# Fitting an antibody to an acidic barstar family surface

An acidic protein surface poses a chemical problem: its carboxylates are well solvated, and a binder that covers them must replace the water it displaces while also fitting the nonpolar patches between them. The target here was a barstar family protein from Gammaproteobacteria, possibly one domain of a longer chain, and the binder was an antibody Fv. All structures and binding outcomes were computed by a predictive model, and none was measured experimentally.

Target sequence: MNKYTIDCVDFETELDFWNGYLAIVEPDGSEFFGKNLDAFWDALSAGGPGYPGDESSVIEVVNTETIRRFRDGNFYRALIKVAEDLNSEPFSSVRLVIR

Starting heavy and light chains: VH: EVQLQESGPSLVKPSQTLSLTCSVTGDSSRKVVWSWIRKFPGNKLEYMGYIFKSGDTYYHPSLKSRISITRDTSKNQYYLQLNSVTTEDTATYYCASGPLPVWGAGTTVTVSS VL: DIVLTQSPATLSVTPGDSVSLSCRASQSVRRMLHWYQQKSHESPRLLIKYANVLVSGIPSRFSGSGSGTDFTLSINSVETEDFGMYFCQQAYNNIRTFGGGTKLEIK

In silico complex, binder last:
Amino acid sequence: MNKYTIDCVDFETELDFWNGYLAIVEPDGSEFFGKNLDAFWDALSAGGPGYPGDESSVIEVVNTETIRRFRDGNFYRALIKVAEDLNSEPFSSVRLVIR
Amino acid sequence: EVQLQESGPSLVKPSQTLSLTCSVTGDSSRKVVWSWIRKFPGNKLEYMGYIFKSGDTYYHPSLKSRISITRDTSKNQYYLQLNSVTTEDTATYYCASGPLPVWGAGTTVTVSS
Amino acid sequence: DIVLTQSPATLSVTPGDSVSLSCRASQSVRRMLHWYQQKSHESPRLLIKYANVLVSGIPSRFSGSGSGTDFTLSINSVETEDFGMYFCQQAYNNIRTFGGGTKLEIK
Repeated sequence: MNKYTIDCVDFETELDFWNGYLAIVEPDGSEFFGKNLDAFWDALSAGGPGYPGDESSVIEVVNTETIRRFRDGNFYRALIKVAEDLNSEPFSSVRLVIR
Repeated sequence: EVQLQESGPSLVKPSQTLSLTCSVTGDSSRKVVWSWIRKFPGNKLEYMGYIFKSGDTYYHPSLKSRISITRDTSKNQYYLQLNSVTTEDTATYYCASGPLPVWGAGTTVTVSS
Repeated sequence: DIVLTQSPATLSVTPGDSVSLSCRASQSVRRMLHWYQQKSHESPRLLIKYANVLVSGIPSRFSGSGSGTDFTLSINSVETEDFGMYFCQQAYNNIRTFGGGTKLEIK
């Protein structure tokens, strides 16, 4: 079980979020990761580029006040949706926890 | 653009409380995190803590018992309080905006009898 | 605490030289490592984020590399405006430790 914490305190843009994810998780296929929400869903749910690896992973996202402004709140809502959808998958190897 | 200006005493006696103000001007609408950082003689930097616009704080563990960071959003000001200072608290104090830090010019505080 | 050790403490070079500055962490910080420049009488300026991401507006002669515990800031062909202090900072945890700095000075 791998545990990762993505601390959003320094994030000004969506690109900061993606680069922070890549910097902390160091996933396979990072150079092919699309750096968007669809790519993130694909990586976490289906093992696409940016996938955290074969071991089960918990990814915790904290200090999210900084990212709540992205897309007038829709970015944060989409992250919540991804977390909820992952939780509803039987035998999902990845959990996403948004605080 | 955001401008940050630190203000407060340049000399504080040991055992007193150091109080500094960070005044923020310009367009701060994109900034939600405000930090205090100090630079000691000899160029050592210490990240003291931060405050979110919402009021949530983080403090460096070594300072936790004597530091307070607060804000007044109506004045667009952020405050540092450091209690029970010693000569080892002599430093240049910077406020900074996050998430990508824009640093103020710094204010030098000497702790001396 | 995570300790960041920068070396050398001072690096004396002639403009046009290429240089590498080292930052070593006491434990892995993954790629959560940032580089700052501080010129005399100025506030620090962010150069590199996440070990290797160049900040917009910073000249391309600056680059960063490394992961885990060993990190390098490289300046290809130093210019006279590059002299000053360079600090690494870890953002792996909230303590956000800084290194002790490397002074880049004219030979």

Numbering runs sequentially along each chain. Initially, the light chain lay along the target's helix from Asp16 to Val25, while the heavy chain covered target Val9 and the stretch from Asn63 to Arg69. Each variant was made from, and compared with, the best design so far.

## The light chain's first and third loops

Aspartate in place of light Asn94 came out far behind in the prediction. The asparagine had only grazed target Asp7 and Asn63, and the variant could not be placed reliably. A new carboxylate beside Asp7 may have been repelled.

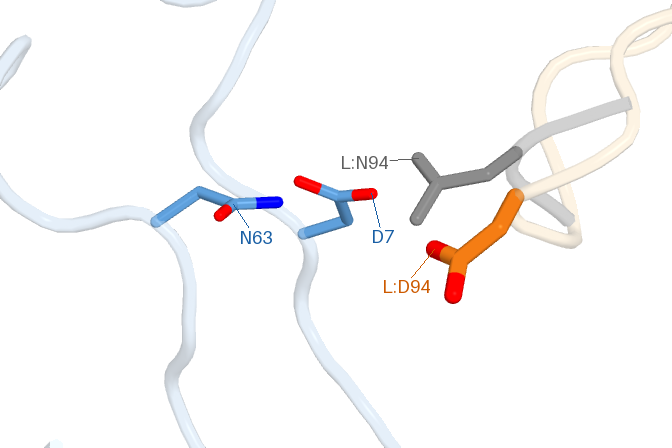
Aspartate (orange) in place of light Asn94 (gray), overlaid on the earlier pose near target Asp7 and Asn63 (blue). Throughout, dashed lines are the polar contacts of just the one model drawn; the description keeps to bonds found in a majority of the models.

Aspartate in place of light His34 also scored far below the starting design. The histidine had brushed target Asp10, whereas the aspartate held no lasting contact and the antibody bound in another orientation. Charge repulsion was again plausible.

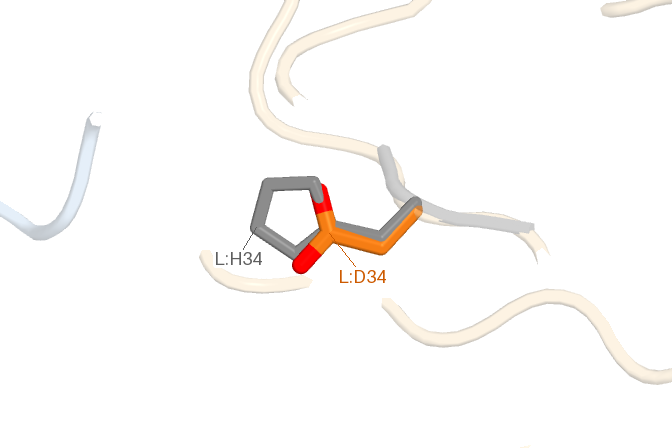
Aspartate in place of light His34, with the earlier binder overlaid on the variant's pose.

Tyrosine in place of light Arg30 was predicted to diminish binding greatly. Arginine had hydrogen-bonded to the backbone of target Ile24 and Val25, packed against Ile24 and Glu26, and formed a salt bridge with Glu26. A neutral ring could hardly do all this, and no dependable pose emerged.

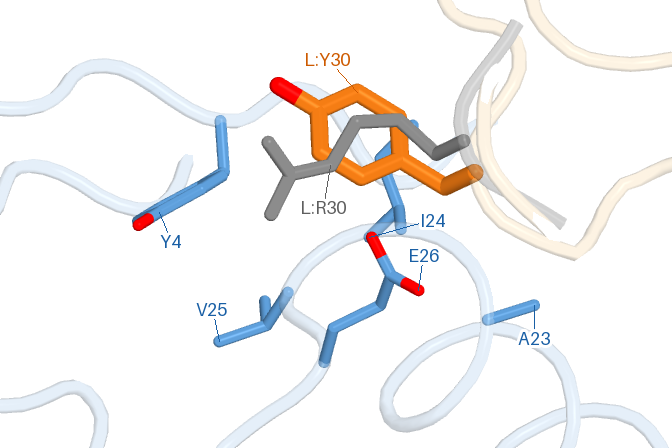
Tyrosine in place of light Arg30, overlaid on the earlier pose near target Ile24, Val25 and Glu26.

## The target's helix and flanking loops

Glycine in place of heavy Pro99, together with lysine in place of light Arg30, gave a poorer predicted binder. The antibody moved: proline had rested on target Val9 and Asp10, but glycine made a backbone hydrogen bond to target Asp28. Lysine kept none of arginine's contacts. This variant alone could not apportion the blame.

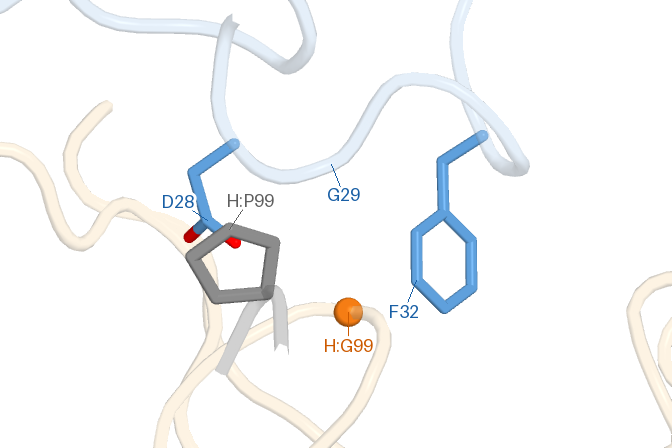
Glycine in place of heavy Pro99 near target Asp28, Gly29 and Phe32, with the earlier binder overlaid on the variant's pose.

Lysine in place of light Arg31 came out ahead in the prediction and was carried forward. It gave up a hydrogen bond to the backbone of target Leu22, kept the packing and main-chain hydrogen bond with Ala23, and added packing against Glu26. Elsewhere, heavy Leu100 met target Glu12 and light Val53 met target Asn19, suggesting that the slimmer cation let the interface settle more closely.

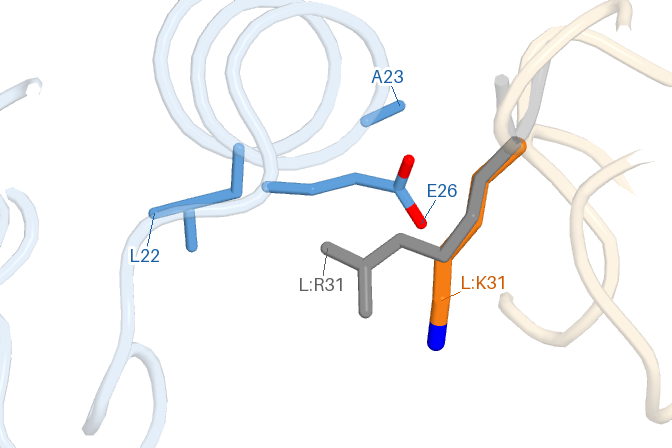
Lysine in place of light Arg31 beside target Leu22, Ala23 and Glu26.

Isoleucine in place of light Tyr50, combined with histidine in place of light Arg96, was expected to hurt badly. The tyrosine had covered target Phe11, Asn19, Gly20 and Ala23, and the arginine had paired with target Asp10. In a different pose, isoleucine lay on target Ala46, Gly47 and Tyr51, and histidine skimmed Pro49. Losing either the broad ring or the charge could have been responsible.

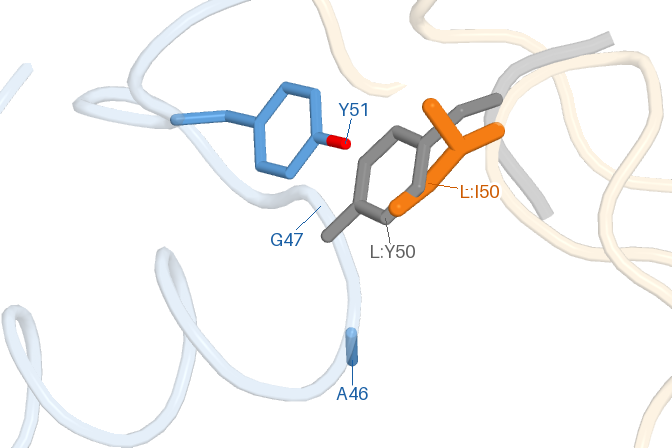
Isoleucine in place of light Tyr50 near target Ala46, Gly47 and Tyr51, with the earlier binder overlaid on the variant's pose.

Lysine in place of light Arg30, now alone, scored far below the best design so far. It retained the packing and the bond to target Ile24's backbone, but lost the Val25 bond and the Glu26 salt bridge. New contacts from heavy Lys31 to target Glu12 and heavy Val32 to target Glu65 did not compensate. Arginine's branched guanidinium probably reached more acceptors than a single amine could.

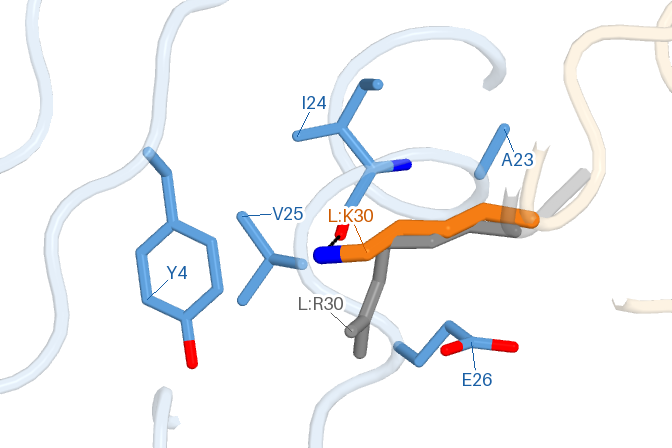
Lysine in place of light Arg30 beside target Ile24, Val25 and Glu26.

With aspartate in place of light Asn93, the variant was a far poorer predicted binder and had no trustworthy pose. The asparagine had made no consistent contact with the target, so contacts did not explain the loss.

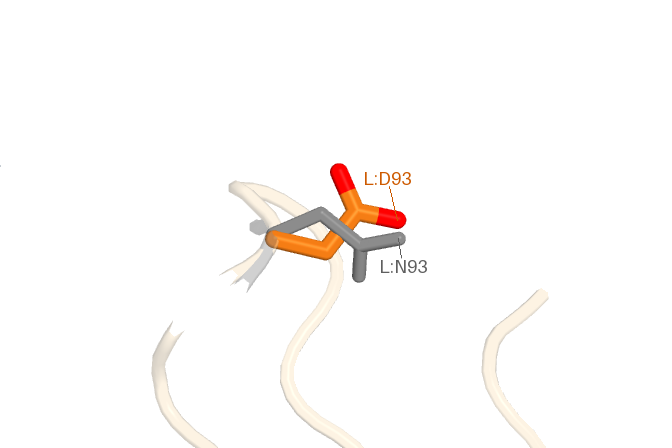
Aspartate in place of light Asn93, overlaid on the earlier pose.

Aspartate in place of light Lys31 fell far behind in the prediction. Lysine had lain against target Ala23 and Glu26, and without it the placement became uncertain. Arginine and lysine had both been accommodated here, suggesting that a short anion was ill suited to the neighbourhood of Glu26.

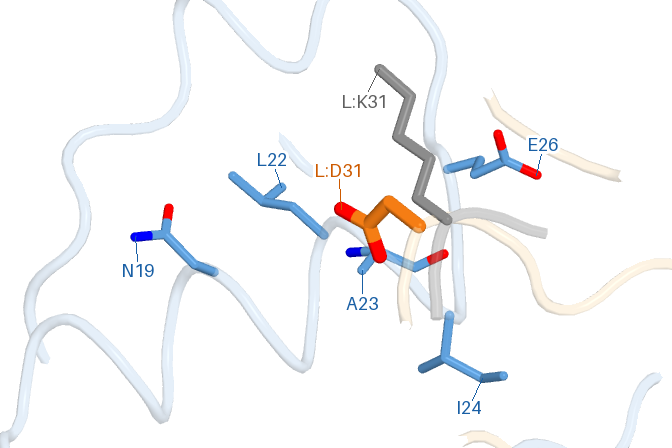
Aspartate in place of light Lys31, overlaid on the earlier pose near target Ala23 and Glu26.

## The region around target Asn63 to Thr66

Methionine in place of heavy Tyr50 was predicted to diminish binding sharply. Tyrosine had packed on target Val9 and hydrogen-bonded to Asn63, and the variant found no reliable pose. Methionine, though nonpolar, lacked the rigid ring and hydroxyl that may have held this patch.

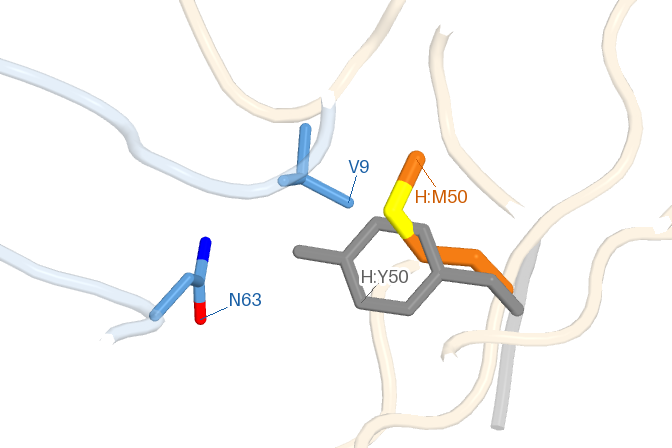
Methionine in place of heavy Tyr50, overlaid on the earlier pose near target Val9 and Asn63.

Tyrosine in place of heavy Ser54 scored far below the best design so far. Serine had bonded to target Glu65 through both backbone and side chain. The variant's pose was unresolved, perhaps because a bulky ring carried its hydroxyl too far out for that close grip.

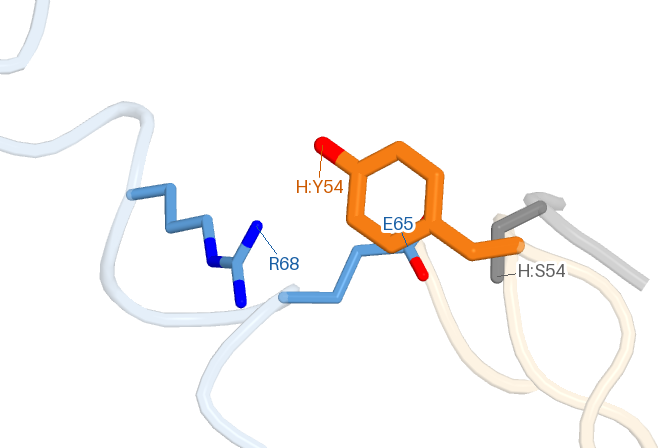
Tyrosine in place of heavy Ser54, overlaid on the earlier pose near target Glu65 and Arg68.

Threonine in place of heavy Val32, with phenylalanine in place of light Lys49, was expected to hurt greatly. Valine had packed on target Thr66, and the framework lysine had formed a salt bridge with target Asp16. No credible pose remained, and the added polarity could not be separated from the lost charge.

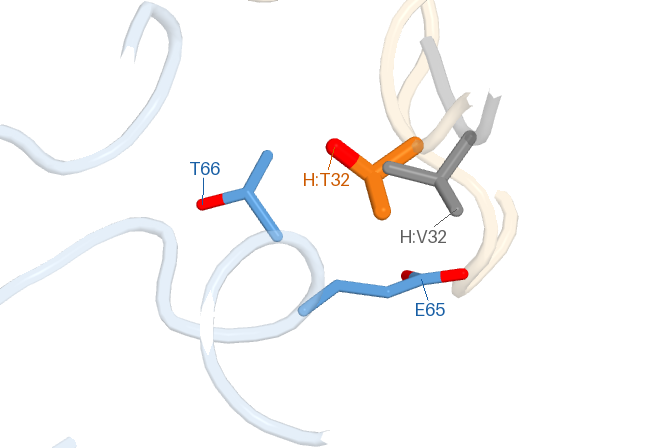
Threonine in place of heavy Val32, overlaid on the earlier pose near target Glu65 and Thr66.

## The acidic loops and their neighbours

Glycine in place of heavy Pro99, this time alone, was predicted to boost binding and was kept. Proline had by then packed against target Asp10, Phe11, Glu12 and Thr66, while glycine only skimmed Val9, Asp10 and Glu12. Heavy Leu100 lost its contact with Glu12, but heavy Lys31 gained a salt bridge to it. A more flexible loop may have allowed better polar pairing.

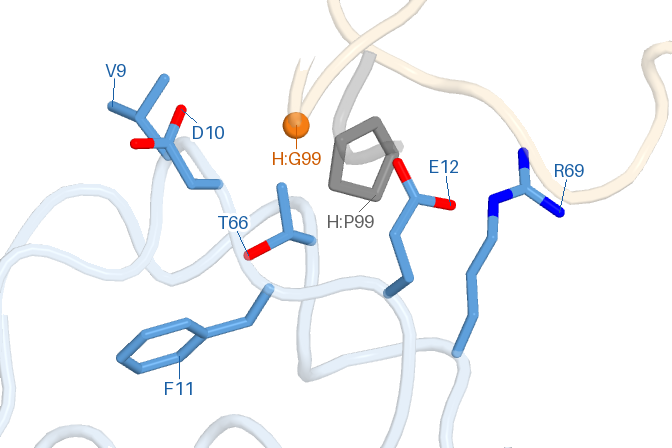
Glycine in place of heavy Pro99 near target Val9, Asp10, Phe11, Glu12 and Thr66.

Lysine in place of light Arg30, retried on this background, came out far behind in the prediction. The pose shifted and lysine held none of arginine's contacts. Heavy Ser54 lost a hydrogen bond to target Glu65, and light Lys31 lost its bond to target Ala23 and its packing on Glu26. Arg30 thus appeared to steady the wider interface.

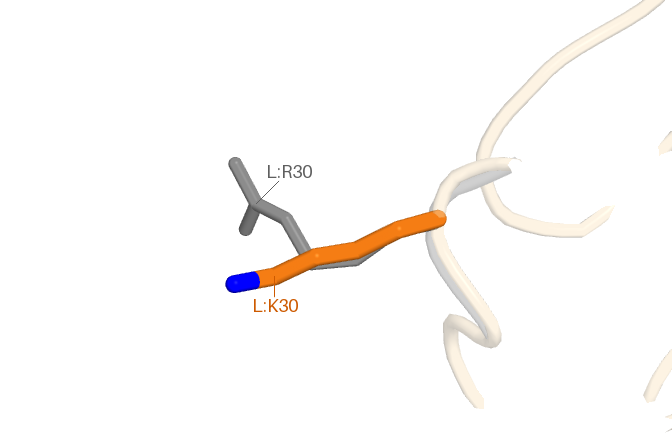
Lysine in place of light Arg30, with the earlier binder overlaid on the variant's pose.

Aspartate in place of heavy Lys53, together with serine in place of heavy Pro101, made a better predicted binder, and both swaps were retained. Lysine had sat near the like charge of target Arg69, whereas aspartate merely brushed target Glu65. Serine replaced proline's packing on target Glu12 with a hydrogen bond, and heavy Ser97 added another. Relieved repulsion, better bonding or both may have helped.

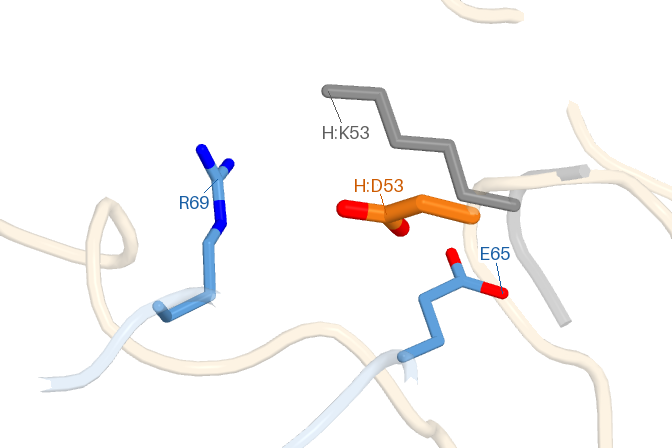
Aspartate in place of heavy Lys53 near target Glu65 and Arg69.

Lysine in place of light Arg96 scored about level with the best design so far and was not adopted. The salt bridge to target Asp10 survived, and light Val53 gained packing on target Asn19. Either cation seemed sufficient here.

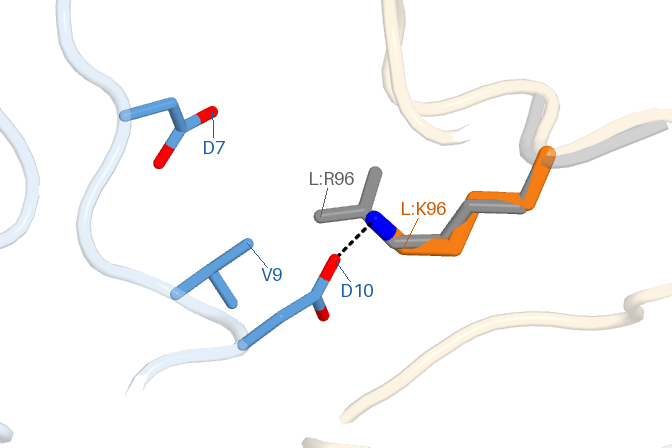
Lysine in place of light Arg96 near target Asp7, Val9 and Asp10.

## What this target wants

The best design overall carried light Lys31 and heavy Asp53, Gly99 and Ser101. It was a far better predicted binder than the start, with a confidently modelled interface.

Final heavy and light chains: VH: EVQLQESGPSLVKPSQTLSLTCSVTGDSSRKVVWSWIRKFPGNKLEYMGYIFDSGDTYYHPSLKSRISITRDTSKNQYYLQLNSVTTEDTATYYCASGGLSVWGAGTTVTVSS VL: DIVLTQSPATLSVTPGDSVSLSCRASQSVRKMLHWYQQKSHESPRLLIKYANVLVSGIPSRFSGSGSGTDFTLSINSVETEDFGMYFCQQAYNNIRTFGGGTKLEIK

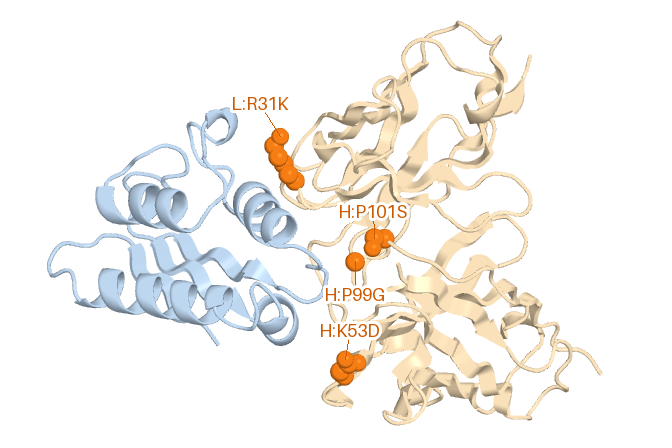
The final complex, with the target pale blue, the binder pale orange and side chains that differ from the start as orange spheres.

The predictions favored cations facing the target's carboxylates: specifically arginine at light 30 for Glu26 and the adjacent backbone, lysine at light 31, and either at light 96 for Asp10. Light Lys49 paired with target Asp16, though it was never changed alone.

They also favored small hydrogen-bond donors. Heavy Ser54 held target Glu65, while heavy Ser97, Ser101 and the Gly99 backbone joined heavy Lys31 around target Glu12. Aromatic rings covered the less polar patches, with heavy Tyr50 and Phe52 on target Val9 and light Tyr50 and Tyr92 on the helix.

The predictions argued against aspartate at light 31, 34, 93 or 94, lysine or tyrosine at light 30, methionine at heavy 50 and a bulky ring at heavy 54. The only added acid that was kept, heavy Asp53, came with another swap and replaced a cation near target Arg69, so charge was best judged against its local neighbours.